# Reading a minibinder's interface with a HicB-like antitoxin

The binder covers a target surface where a helix runs beside a β-strand, mixing aromatic and small polar side chains with acidic groups. The target is a HicB-like antitoxin of toxin-antitoxin system domain-containing protein from candidate-phyla bacteria, and the binder is a 64-residue miniprotein that meets it mainly through its strands. Every structure and binding outcome here is a computational prediction, and none has been measured.

Target sequence, possibly a single domain: MAHQKTVLDYRVILKPDKHSGSDKPCYSAFCPTLGLVDDGDTPEEALKNIKNTIRFHLQCLQQENKDIPADRPNEELITITQVPFPLNPLSRLAI

Starting binder: PPPPERISDEQAAELIRNAVEIIRNGNMLILAVPDEDGELYRAYVRFMSDGSPLAARPGPAKPN

The predicted pose of the binder on its target:
């Protein structure tokens, strides 16, 4: 049976992270649209891993005949805003 | 990646029991499981709405 060739878009947030019991850096990957997390030793590995996790998730949604959520990058703007805010000298930023 | 396959509850429990690392994504688990040679491979297990487990092995990206 021929497959429909479709490319689905998902935003992914990558964050530096730490392996449990190791000094080596790693990266966590989060897909907010699907609520999925994964990780990898490099940003490239974390992206590869979450792509595979997304694919498995989508295959399961199709088997249950559920709607497939996807991002719409042509209709969405994602940005960072800056807020000037005088911090109390006793306050700490959560990172 | 291979399509998900239905497995038995016992097979799912075996994968979970043998995993050295588990990431939980709601009703899906991402497992790092040693093979017979001790090499880790990734496996996915999802519990469908009827309670049955589906699994897939997307194949290891061996770093070594």

Each mutant is made from the running best and compared with it. Its substitutions carry forward only if it ranks higher.

## The face of the target helix

Y44L replaces a tyrosine on the binder's third strand that lies against target Asn52, Thr53 and Phe56 and hydrogen-bonds to the side chain and backbone of Thr53. Predicted affinity for Y44L is compromised, so the starting design remains the running best. The mutant cannot be placed reliably on the target, leaving its contacts unknown. Leucine has neither the ring nor the hydroxyl, and this version of the binder may depend on them.

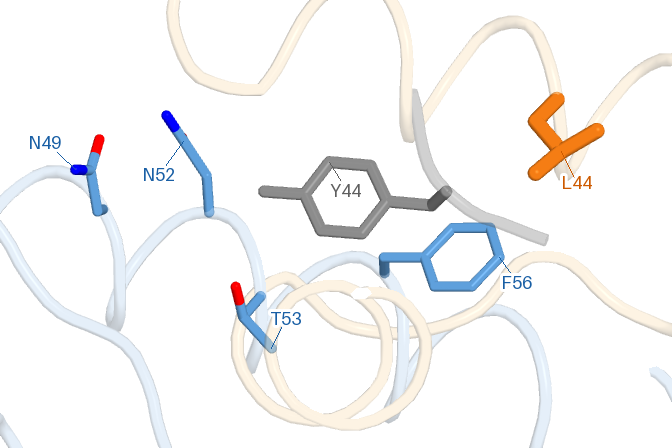
Y44L laid onto the earlier design's pose, with the old side chain in gray, the new one in orange and target Asn49, Asn52, Thr53 and Phe56 in blue. Only one of the repeated predictions is pictured each time, with dashes for its possible hydrogen bonds; the discussion ignores those that don't recur across predictions.

P1W+M28S changes the binder's terminal Pro1, which rests on target Arg55, and its second-strand Met28, which fits against target Thr53, Phe56 and His57. The computed binding verdict is steady, and neither substitution is kept. Trp1 spreads over target Asn52, Arg55 and Gln59, while Ser28 only grazes Phe56. A gain at the tail could be offsetting a loss in the middle, though the pair cannot establish that.

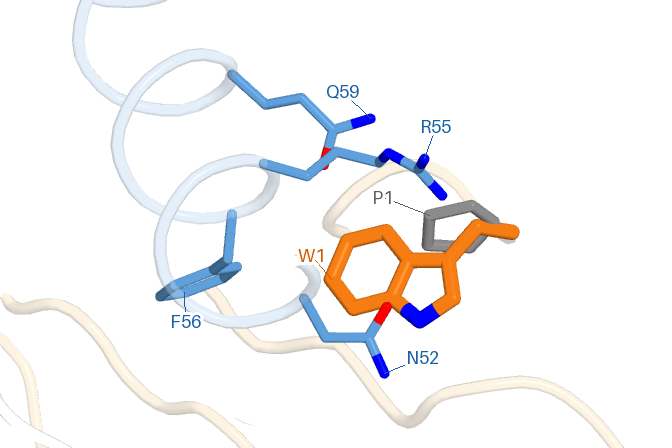
P1W beside target Asn52, Arg55, Phe56 and Gln59.

## Polar groups on the target strand and helix

E21K reverses the charge of binder Glu21, a first-strand residue with no lasting target contact. The E21K variant is expected to gain affinity and becomes the running best. Lys21 forms a salt bridge with Asp39 on the target strand. The likely benefit is electrostatic, since a positive group now replaces a negative one near an acidic stretch of the target.

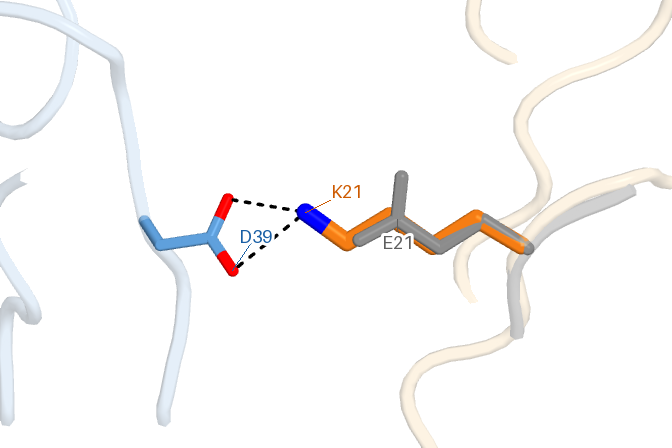
E21K with target Asp39.

P58D replaces a proline on the binder's fourth strand that makes no regular contact with the target. The modelled interface after P58D is plausibly more stable, so Asp58 joins Lys21 in the running best. Asp58 touches and hydrogen-bonds to target Asn52. Farther along, binder Lys62 gains salt bridges to target Asp41 and Glu45, while binder Met48 loses contact with target Cys60. The hydrogen bond probably helps, and removing proline's backbone restriction may let the C-terminal segment settle closer.

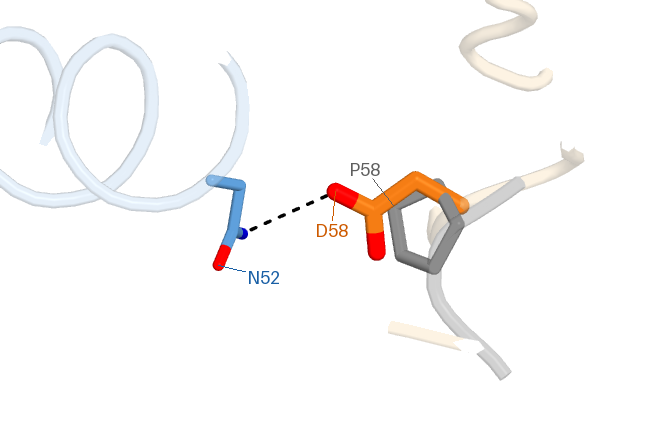
P58D with target Asn52.

## The binder's N-terminal tail and central sheet

P2L+P3T replaces two prolines in the binder's tail, both of which only brush target Gln59. Predicted affinity is unaltered, and the prolines stay. Leu2 reaches target Asn52, while Thr3 remains in light contact with Gln59. Binder Met48 regains target Cys60, but binder Pro1, Leu54 and Lys62 lose their packing against target Arg55, Cys60 and Glu45, respectively. Contacts seem to be exchanged without net benefit.

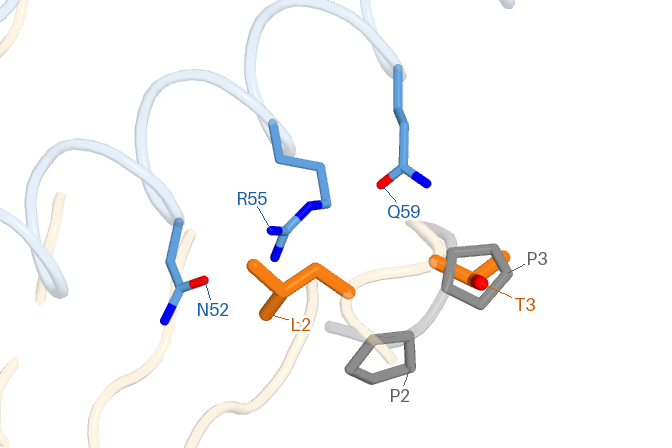
P2L+P3T near target Asn52, Arg55 and Gln59.

G26P+Y44L alters binder Gly26, a loop residue with no persistent target contact, and Tyr44, which at this stage lies against target Asn52, Thr53 and Phe56 without its earlier hydrogen bonds. The predicted binding verdict is improved, and both substitutions carry forward. Pro26 skims target Gly35, and Leu44 keeps only Phe56. Binder Ile23 gains contact with target Val37, as does binder Ile30 with target Asp38.

Proline may stiffen the loop and help seat the sheet against the target strand, and a tyrosine that has lost its hydrogen bonds may be easier to replace. Neither substitution can take the credit, however: this mutant differs from the earlier Y44L mutant by E21K and P58D as well as G26P.

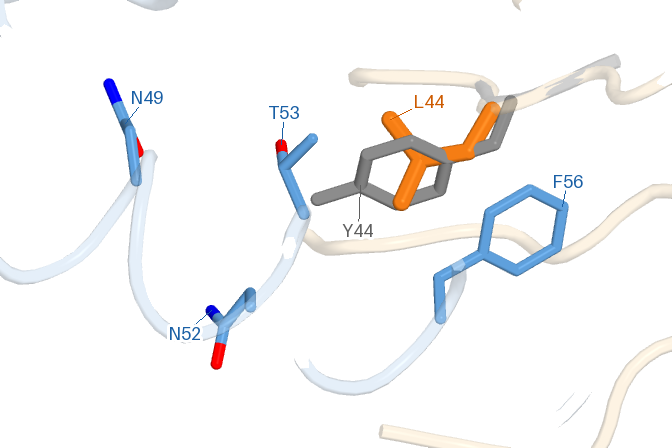
Y44L, from the G26P+Y44L mutant, with target Asn49, Asn52, Thr53 and Phe56.

P26E+M28F exchanges that loop proline, lightly touching target Gly35, and binder Met28, still against target Thr53, Phe56 and His57. This variant is predicted to lose a great deal of affinity and is dropped. Glu26 finds no stable partner, while Phe28 retains methionine's neighbors and adds target Leu36. The contacts alone do not explain so large a loss. A rigid ring may fit less well than flexible methionine, and glutamate may loosen the loop or be repelled by the acidic target strand.

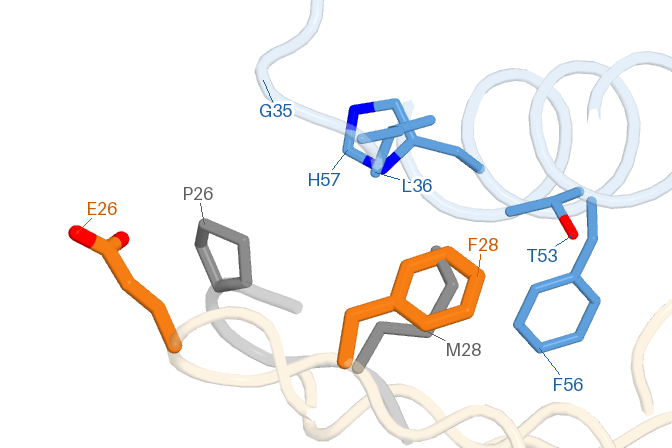
P26E+M28F with target Gly35, Leu36, Thr53, Phe56 and His57.

## The acidic flank and the strand–helix junction

K62R changes a lysine in the binder's C-terminal loop that forms salt bridges with target Asp41 and Glu45 and leans on the latter. The computed interface is plausibly as stable as before, so Lys62 stays. Arg62 preserves the bridges and shifts its packing to Asp41. The two positive side chains appear interchangeable here.

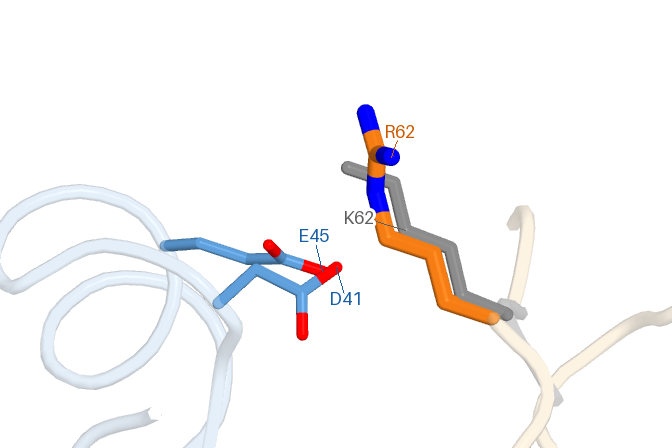
K62R with target Asp41 and Glu45.

I30A shortens binder Ile30, a second-strand residue touching both Asp38 on the target strand and Thr53 on the target helix. Predicted affinity for I30A is severely compromised, and isoleucine is retained. No dependable bound arrangement emerges, so there are no new contacts to read. Alanine's methyl group probably leaves a gap where isoleucine spans the junction of strand and helix.

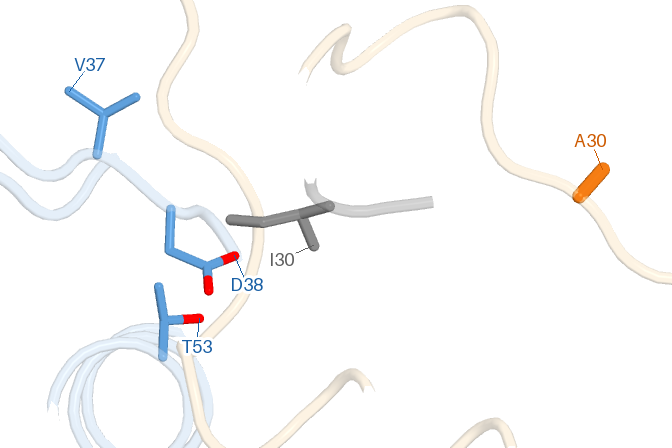
I30A laid onto the earlier design's pose, with target Val37, Asp38 and Thr53.

## The helix rim at target Arg55 and Gln59

P3V replaces binder Pro3, which makes only glancing contact with target Gln59. The modelled binding verdict for P3V is steady, leaving the running best unchanged. Val3 meets Gln59 just as lightly, which suggests that this position is too peripheral for the swap to matter.

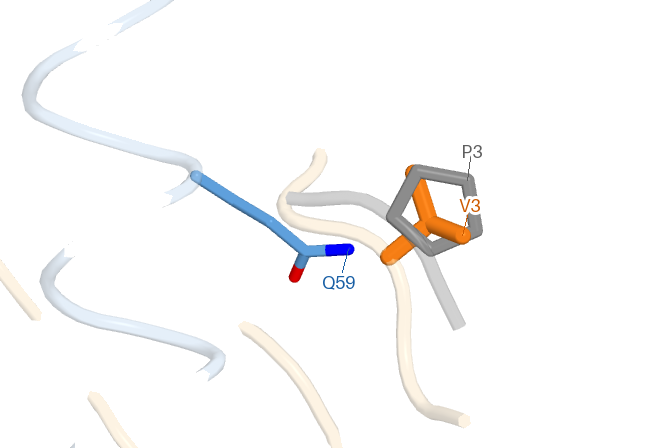
P3V near target Gln59.

P1W now appears alone, replacing a binder proline that at this point rests on target Asn52 and Arg55. The variant is expected to keep the affinity of the running best and is not adopted. Trp1 lies against target Arg55 and Gln59, while binder Pro4 loses a backbone hydrogen bond to target Gln63. The large ring seems to rearrange the tail without anchoring it better. This also weakens the idea that tryptophan compensates for Ser28 in the earlier pair, where serine may simply be tolerated.

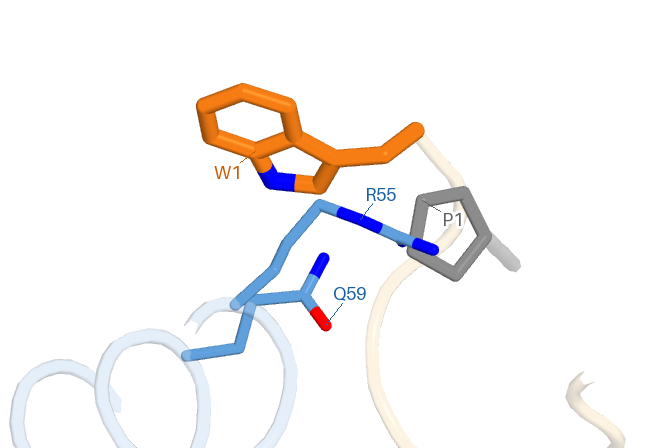
P1W with target Arg55 and Gln59, the old binder laid onto the new pose.

## The patch around target Phe56

L44I swaps binder Leu44, which sits against target Phe56, for its isomer. The predicted interface after L44I is plausibly less stable, so leucine stays. Ile44 still reaches Phe56, but binder Met28 loses target His57 and picks up Leu36. Isoleucine branches closer to the backbone, and that shape may fit less comfortably against the helix.

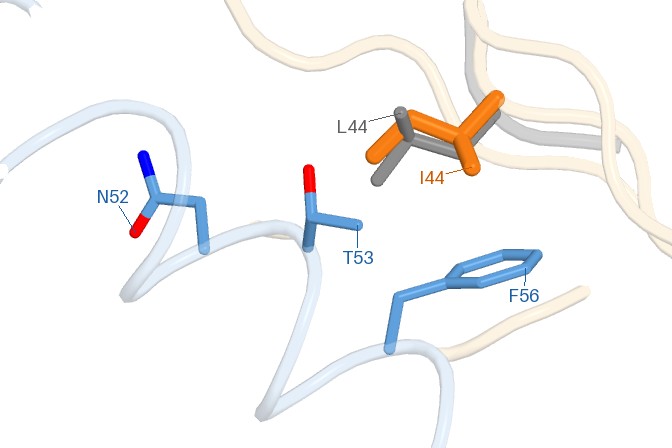
L44I with target Asn52, Thr53 and Phe56.

M28Y+A55Y puts tyrosines in place of binder Met28, which contacts target Thr53, Phe56 and His57, and binder Ala55, a fourth-strand residue at the fringe of Phe56. Computed affinity is heavily compromised, and the pair is discarded. Tyr28 touches target Leu36 and Thr53 but loses Phe56 and His57, while Tyr55 still only grazes Phe56. Poor accommodation of a ring at position 28 would also fit the Phe28 result, although each ring comes with a second substitution that could be responsible.

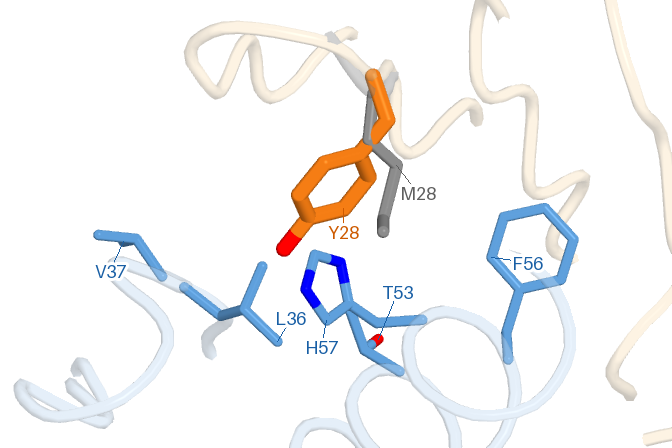
M28Y with target Leu36, Val37, Thr53, Phe56 and His57.

L44F puts an aromatic ring in place of binder Leu44, whose packing partner is target Phe56. The predicted binding verdict is steady, and Leu44 remains. Phe44 covers target Asn52, Thr53 and Phe56, much as tyrosine does, while binder Met28 again loses target His57. The broader coverage may make up for that loss in a way isoleucine cannot.

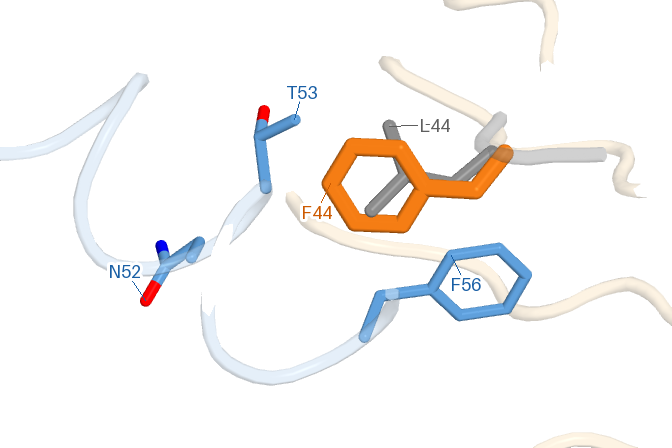
L44F with target Asn52, Thr53 and Phe56.

## The binder's termini and fourth strand

P2N+N64T changes both ends of the binder, where Pro2 brushes target Gln59 and Asn64 brushes target His19. This variant is predicted to match the affinity of the running best and is not carried forward. Asn2 and Thr64 make the same faint contacts, so both positions probably contribute little.

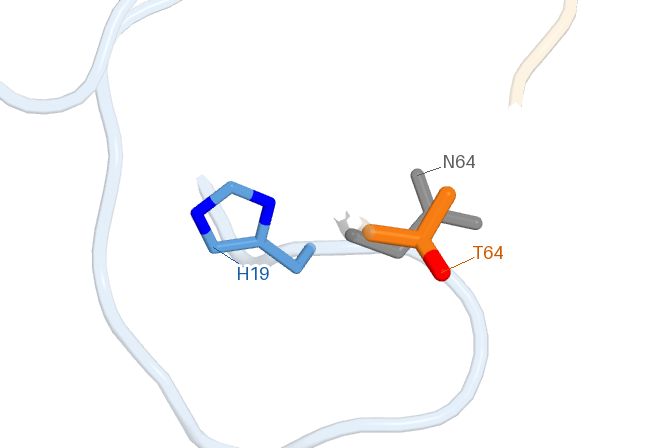
N64T near target His19.

P53I+K62S replaces binder Pro53, on the fourth strand with no sustained target contact, and binder Lys62, which forms salt bridges with target Asp41 and Glu45. The modelled interface is plausibly more stable, and the pair enters the running best. Ile53 also makes no lasting contact, and Ser62 trades the salt bridges for a hydrogen bond to Asp41. Binder Pro4 loses its contact with target Cys60 and its backbone hydrogen bond to target Gln63. These changes do not explain the gain. Isoleucine suits a strand better than proline and may steady the binder's fold, but neither substitution is tested alone.

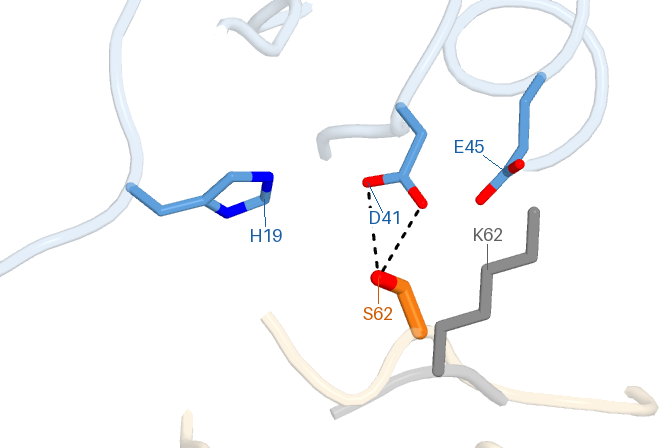
K62S with target His19, Asp41 and Glu45.

## The interface as a whole

The overall best design carries E21K+G26P+Y44L+P53I+P58D+K62S. It ranks far above the start in predicted binding, and its interface is modelled with confidence.

Final binder: PPPPERISDEQAAELIRNAVKIIRNPNMLILAVPDEDGELYRALVRFMSDGSILAARDGPASPN

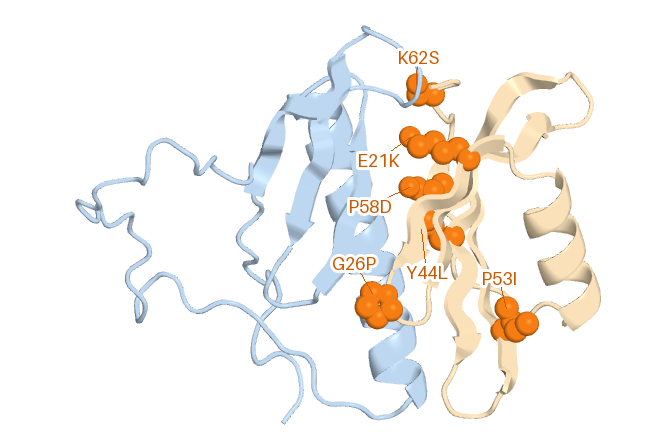
The whole final complex, with the target in pale blue, the binder in pale orange and side chains that differ from the start as orange spheres.

The predictions favor a fitted hydrophobic center over target Thr53, Phe56 and His57, supplied by binder Met28, Ile30 and Leu44. Position 30 appears to need isoleucine's bulk. Position 44 accepts leucine or phenylalanine in the later designs, although tyrosine outranks leucine in the starting one. Flexible methionine suits position 28.

Around that center, they favor a positive side chain at binder position 21 facing target Asp39, and a hydrogen-bonding aspartate at 58 facing target Asn52. Binder Pro26 is supported only together with Leu44, and Ile53 only together with Ser62. The final model also has binder Asn25 hydrogen-bonded to the backbone of target Val37, and binder Arg42 and Arg46 paired with target Asp38 and Glu64, though no mutant tests these.

The predictions argue against alanine at binder position 30, isoleucine at 44 and, less certainly, aromatic rings at 28 or the accompanying Glu26 and Tyr55. The substitutions tried at the binder's extreme ends bring no predicted advantage, so the priorities are shape fit at the center and complementary polar groups beside it.